The target is the RelE/ParE-like toxin component of a bacterial toxin-antitoxin system.

Target sequence: MPIQHKIYPEARRRMIDIWHYTDKKWGEQQADKYIRGIYNAIEKASESKYLWRKVEHEEIKGIFYIIYQYHHIFFRELSEGRLGVVNVLHSRMDIPSRLKESIE

Starting minibinder: NAEPSDEEMDDFFLRAERGEFSEYAEKAARYFALFDALLESLGFGEDIDTEEWFDRLLEFLRKKSRADRAAAQ

This is the structural model for those sequences.
């Protein structure tokens, strides 16, 4: 049965950014490879809760993440094994600040 | 071009996401709006399965990027 994870608007925008920057710098094949890697990481996370890391911040509740290469993929747990992917941020960004913007 | 090194990719993504390449952000925002409109016109709201969503996203991005390059010639 196909899984209907929810890809939130900020996460959608960031993945389009990542594809576009990668395509301009290194070409379409590299851009596709990276975005496909993000998809595979999301699917792996949905199958394996032991991979989840929790965002530890007083103002950010119920958000988990996994790391794919240079990015943190942030998500929350939804019903029926689905994930809500709330953002995708480079690992060295100011993550609490950017996540609070995504939630608000 | 050769495959990028880990250091090259890490640095580039960081700089891009900090806004050093603002022209890319504007184009990406337009792509986002067009892709959402495309899915809506095909009857795919938020109920599309994730694998199909990614397949359609990549197909759209490739087609749009190629079309933009052709129009710029």
């Amino acid at each position: 049965m196909p899984i209907q994870h929810k890809i939130y608007p900020e996460a959608r925008r960031r993945m389009i950014d990542i594809w576009h920057y990668t395509d301009k710098k290194w070409g379409e094949q590299q851009a596709d490879k990276y975005i496909r890697g993000i998809y595979n990481a999301i699917e792996k996370a949905s199958e394996s809760k032991y991979l989840w890391r929790k965002v530890e911040h007083e103002e950010i509740k119920g958000i988990f993440y996994i790391i794919y290469q240079y990015h943190h993929i942030f998500f929350r747990e939804l019903s029926e094994g689905r994930l809500g992917v709330v953002n995708v941020l480079h690992s060295r960004m100011d993550i609490p600040s950017r996540l609070k913007e995504s939630i608000e | 071009n050769a495959e990028p090194s880990d250091e090259e990719m890490d640095d580039f993504f960081l700089r891009a996401e900090r806004g050093e390449f603002s022209e890319y952000a504007e184009k990406a925002a337009r792509y986002f709006a067009l892709f959402d409109a495309l899915l809506e016109s095909l009857g795919f709201g938020e109920d599309i399965d994730t694998e199909e969503w990614f397949d359609r996203l990549l197909e759209f991005l490739r087609k749009k990027s190629r079309a933009d390059r052709a129009a710029a010639q």

Every structure and every effect on binding here is a computational judgment from a model of the interface, not a measurement.

## Histidine at 13

What does F13H do in the binder's first helix? It is predicted to be harmless. The phenylalanine rests against target I18, Y34, Y70 and H71. Histidine keeps Y34 and H71 and adds a hydrogen bond to target T22, which may offset the lost packing. The starting design remains the parent sequence.

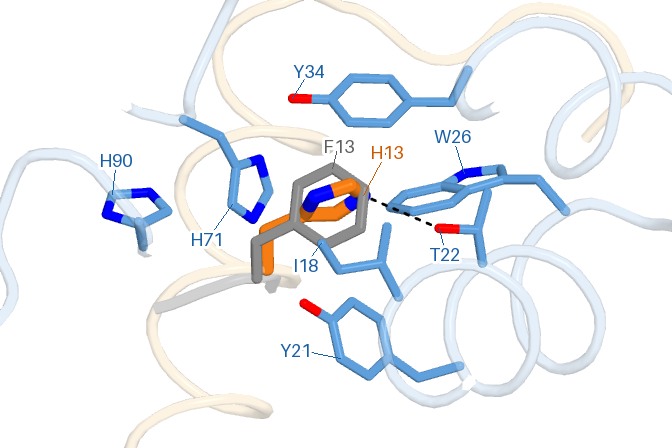
F13H near target I18, T22, Y34 and H71, with the old side chain gray, the new one orange and target residues blue. These views use one predicted model apiece and draw its polar contacts as dashes; the text counts only contacts that most of the models share.

## Tyrosine at 14

How does L14Y fare next door? The prediction is neutral. Leucine lies against target H90 and R92, and tyrosine also reaches M93. That extra reach brings no evident benefit, so the parent sequence stands.

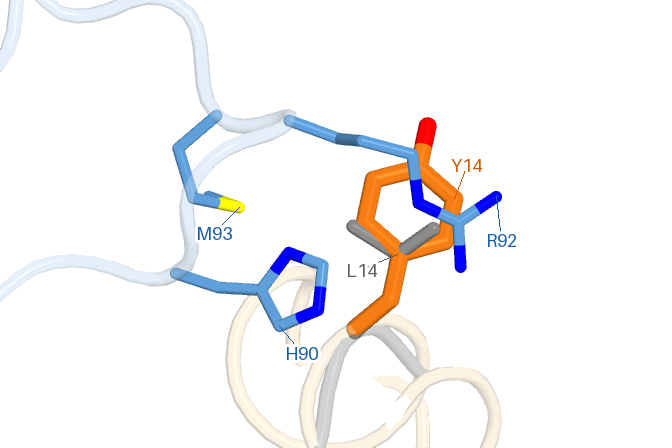
L14Y with target H90, R92 and M93.

## Positions 54 and 58

What about F54Q + L58M in the third helix? This mutant is predicted to be harmful and is dropped. Binder F54 sits among target M15, I35, Y39 and I42, but glutamine touches only Y39. Methionine keeps leucine's contacts with target D32 and I35. A polar group in a hydrophobic patch is the likelier problem, though neither mutation is tried alone.

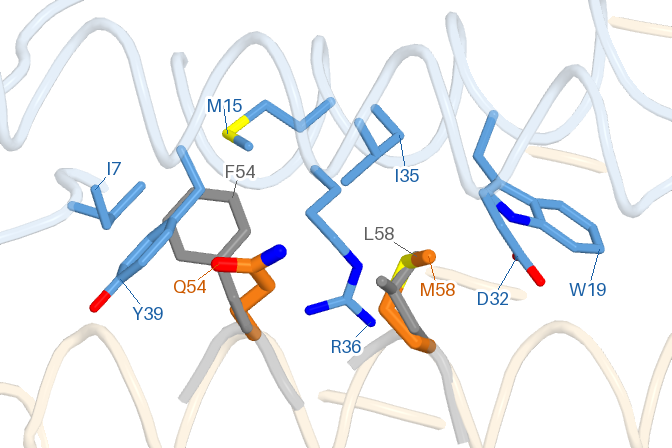
F54Q + L58M among target M15, D32, I35 and Y39.

## Phenylalanine at 17

How does the first helix take E17F? The mutation is predicted to make little difference and is not kept. Glutamate hydrogen-bonds to target H71 and the backbone of H90. The ring gives up those bonds but spreads across target R14, I18, Y21, H71, L89, H90 and M93, apparently an even trade.

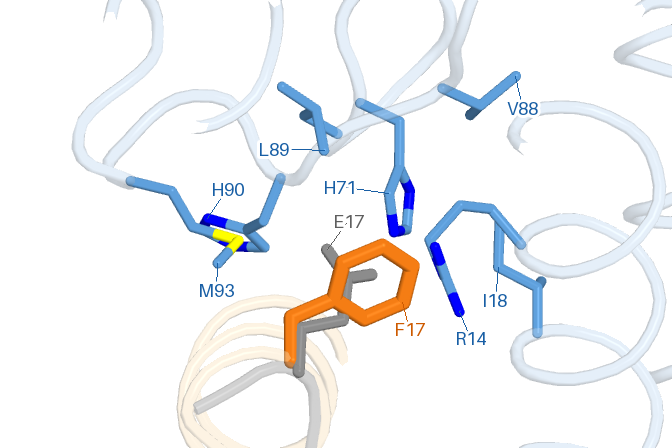
E17F with target R14, I18, H71, L89, H90 and M93.

## Tryptophan at 61

What follows from L61W in the third helix? It is predicted to be harmful, so leucine stays. Leucine meets target W19, and tryptophan adds I16 and H20. Elsewhere, however, binder D36 loses its salt bridge to target R12, and binder D47 and T50 lose backbone hydrogen bonds to target Q4 and I3. The bulky ring may shift how the binder sits.

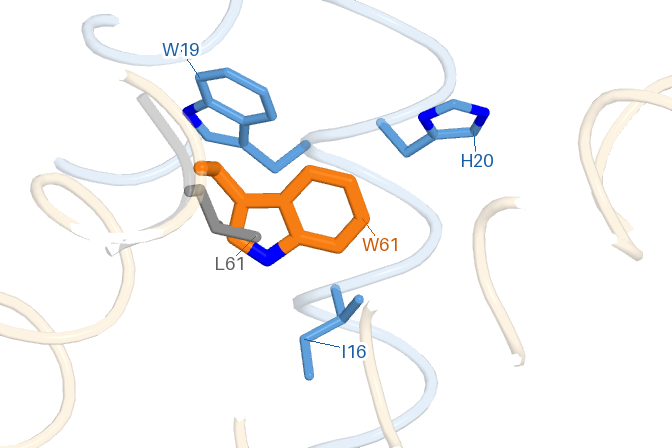
L61W with target I16, W19 and H20.

## Valine at 61

And L61V at the same site? The model predicts a harmless change, and the parent sequence is retained. Valine still touches target W19, while binder F35 picks up target I16. A modest aliphatic side chain seems sufficient here.

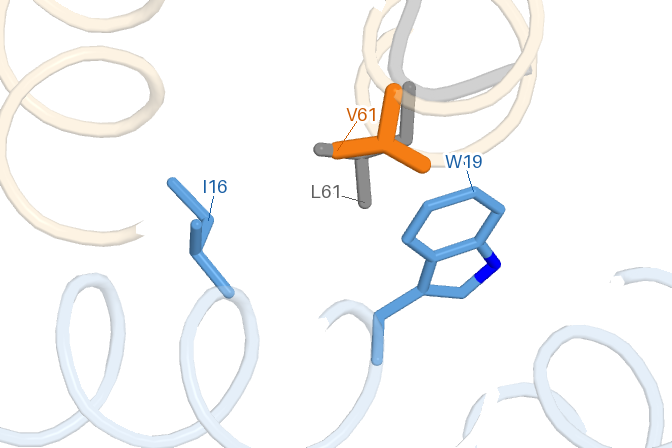
L61V with target I16 and W19.

## Positions 46 and 57

What does E46I + L57Y do? The pair is predicted to be very harmful and is discarded. In the parent sequence, loop residue E46 forms a salt bridge with target K6, and L57 in the third helix touches target I16. The mutant has no reliably modelled placement, so we cannot tell whether lost charge, added bulk or both are responsible.

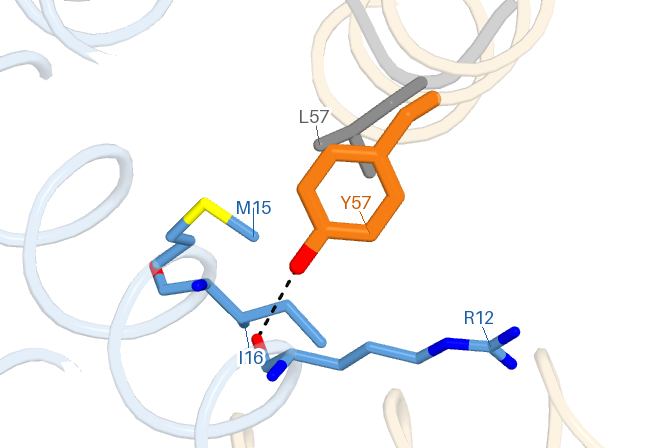
L57Y with target R12, M15 and I16.

## Positions 10 and 14

Back in the first helix, how does D10E + L14R turn out? It is predicted to be harmful and goes no further. Binder D10 hydrogen-bonds to target H90 and pairs with R92, whereas the longer glutamate keeps only the contact with Y70. Arginine replaces leucine's packing with a positive charge beside target R92. Either change could plausibly cost binding.

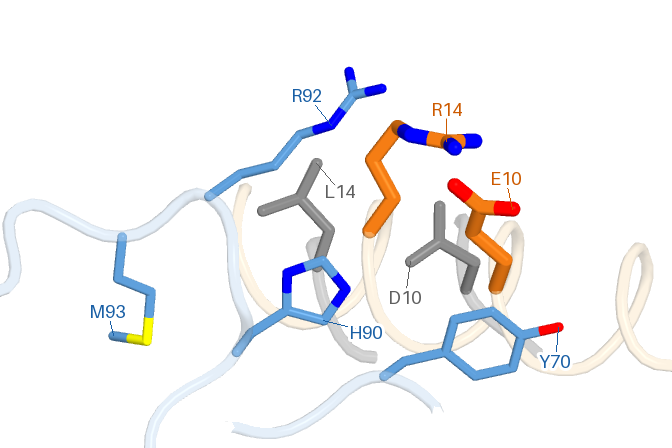
D10E + L14R with target Y70, H90, R92 and M93.

## Positions 51 and 61

What if the third helix carries E51S + L61V? Together they are predicted to be harmful, and neither is kept. Serine still touches target Y39, and valine meets target I16 as well as W19. Since L61V alone is neutral, suspicion falls on E51S or the combination, but the local contacts do not explain why.

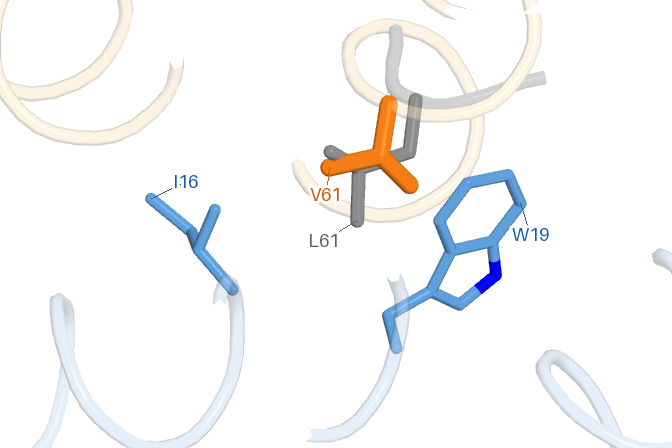
L61V with target I16 and W19.

## Phenylalanine at 53

What comes of W53F in the same helix? It is predicted to be helpful, and this mutant becomes the parent sequence. Tryptophan lies against target R12 and M15, while phenylalanine lies against I7 and R12. Binder F35 and L61 also gain contact with target I16, suggesting that the smaller ring lets the helices settle closer.

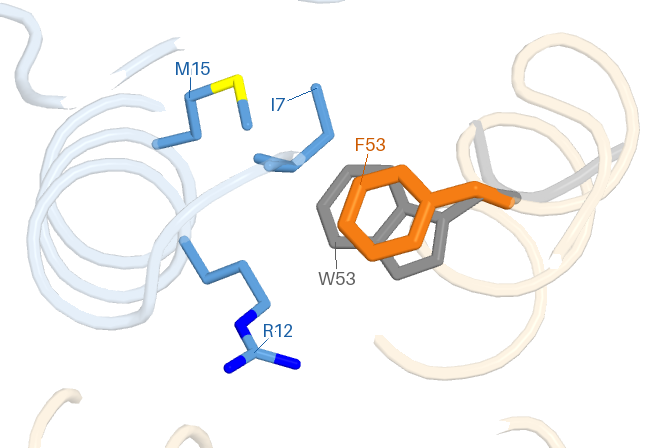
W53F with target I7, R12 and M15.

## Positions 32 and 58

How do the second and third helices respond to F32A + L58F? The predicted effect is negligible, and the pair is set aside. Alanine loses target P9 and R12 but keeps R13 and I16, and F58 keeps leucine's partners, target D32, I35 and R36. Binder L39 now touches target R12, and binder D36 pairs with target R13, perhaps compensating for the missing ring.

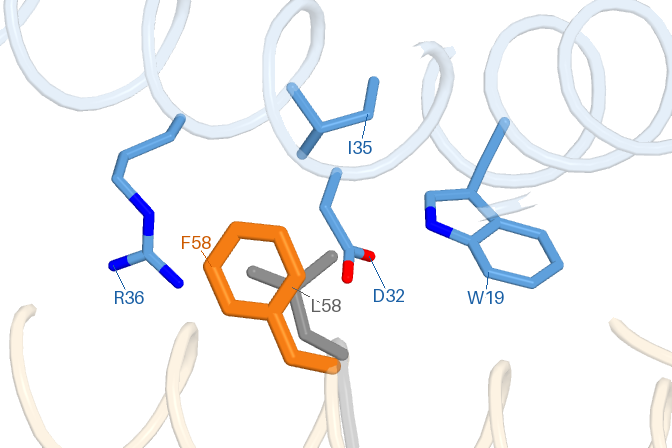
L58F with target W19, D32, I35 and R36.

## Phenylalanine at 14

Where does L14F leave us? It is predicted to be harmless, and the parent sequence is unchanged. Like tyrosine, phenylalanine adds target M93 to leucine's contacts with H90 and R92, again without a clear gain.

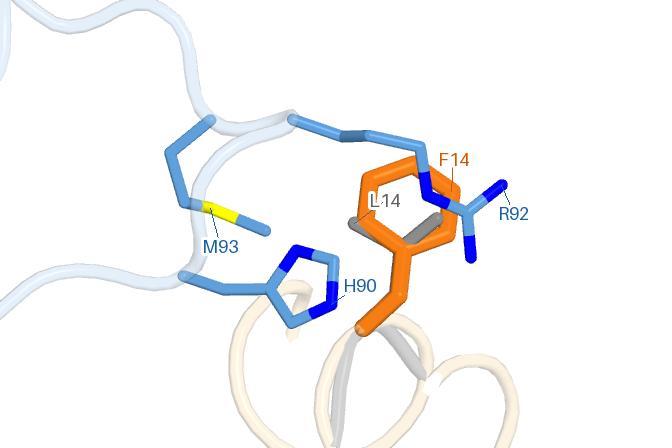
L14F with target H90, R92 and M93.

## Positions 9 and 53

What happens with M9Q + F53P? Severe harm is predicted, and the mutant is dropped. Binder M9 had nestled among target W26, Y34 and Y70, and F53 against target I7 and R12. The model now finds no trustworthy arrangement. Glutamine brings polarity to an aromatic cluster and proline tends to break helices, so either could be the cause.

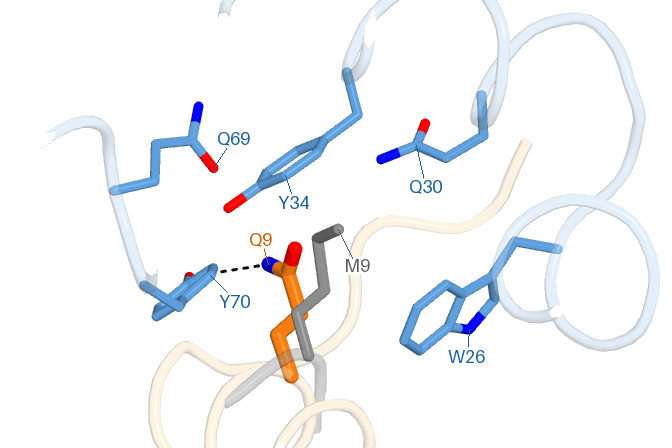
M9Q with target W26, Y34 and Y70.

## Glutamate at 36

Does D36E matter in the second helix? It is predicted to be helpful and joins W53F in the parent sequence. Both acids form a salt bridge with target R12, and contact with target H20 passes from binder Y24 to Y31. Glutamate's longer reach or greater helix preference may help, though the contacts alone do not settle it.

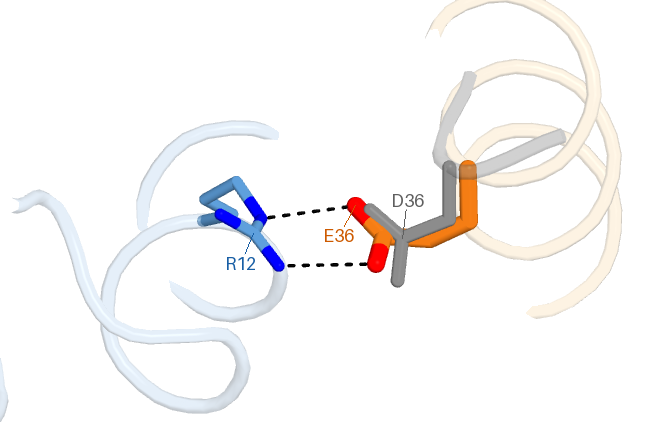
D36E with target R12.

## Valine at 8

What is the effect of E8V in the first helix? It is predicted to be harmless and is not adopted. Both side chains only graze target W26, so this position probably contributes little.

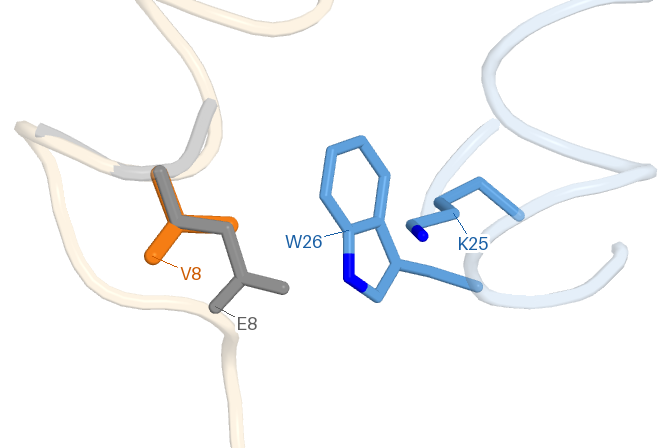
E8V near target K25 and W26.

## Tryptophan at 13

What should we expect from F13W? The mutation is predicted to be harmful, so phenylalanine stays. Tryptophan keeps the contacts with target I18, T22, Y34, Y70 and H71 and adds a hydrogen bond to T22, but binder E17 stops packing against target H90. Since histidine makes a T22 bond without penalty, bulk is the likelier trouble.

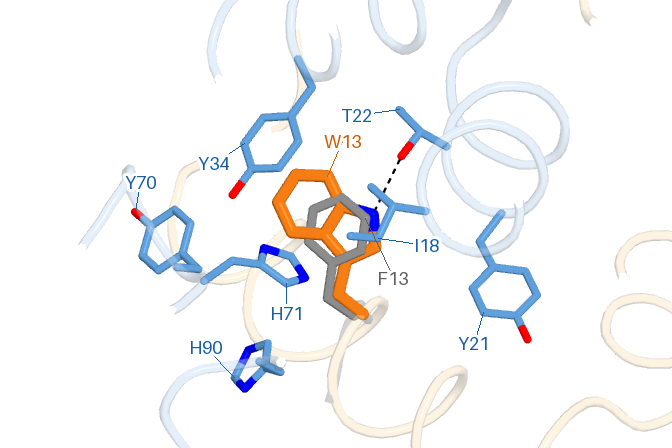
F13W among target I18, T22, Y34, Y70 and H71.

## Positions 13 and 14

And F13L + L14F? This pair is predicted to be helpful and enters the parent sequence. Leucine only brushes the site phenylalanine filled, while F14 adds target M93 to H90 and R92. Binder E17 shifts its packing from target H90 and M93 to Y21 and H71. L14F alone was neutral in an earlier parent sequence, so relief of crowding at 13 may contribute, but F13L is never tried alone.

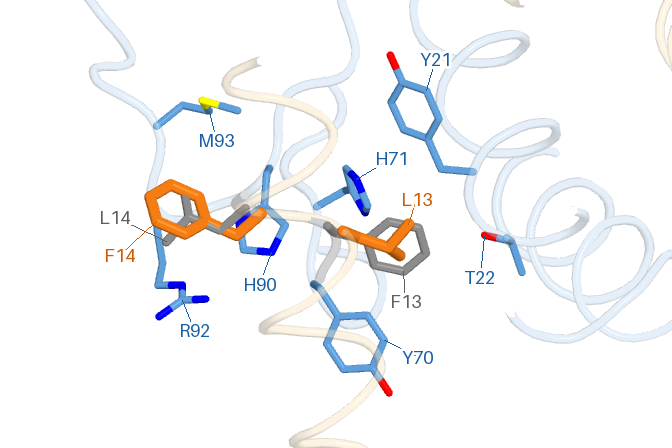
F13L + L14F with target Y21, T22, Y70, H71, H90, R92 and M93.

## What the target favors

The best design carries F13L + L14F + D36E + W53F. Its interface is modelled with confidence and is predicted to be far better than the starting one.

Final sequence: NAEPSDEEMDDFLFRAERGEFSEYAEKAARYFALFEALLESLGFGEDIDTEEFFDRLLEFLRKKSRADRAAAQ

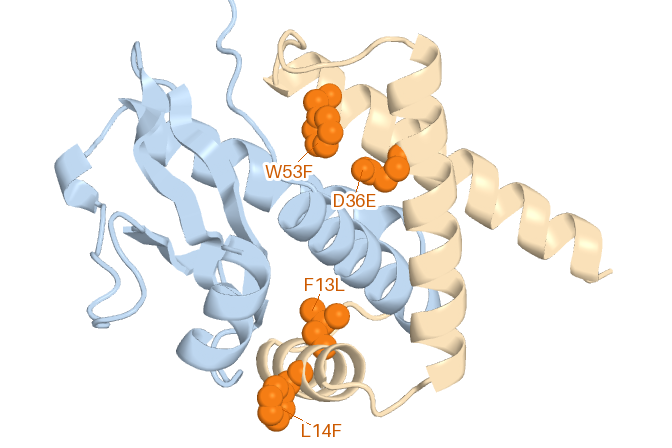
The final complex, with the target pale blue, the binder pale orange and side chains that differ from the start as orange spheres.

The predictions favor keeping hydrophobic side chains at binder M9, against target W26, Y34 and Y70, and at binder F54 and L57, against target M15, I16, I35, Y39 and I42. They also favor acids facing the target's positive charges: binder D10 at R92, E36 at R12 and E46 at K6. Apart from E36, this support comes from modelled contacts and paired mutations, so individual contributions are uncertain.

Moderate size is favored elsewhere on the binder: phenylalanine at 53, leucine or valine at 61, and leucine at 13 together with phenylalanine at 14. Positions 8 and 17 tolerate the hydrophobic replacements tried.

The predictions argue against tryptophan at 13, 53 or 61, even where it adds contacts. More tentatively, they disfavor glutamine at 9 or 54, tyrosine at 57, proline within the third helix and a positive charge beside target R92.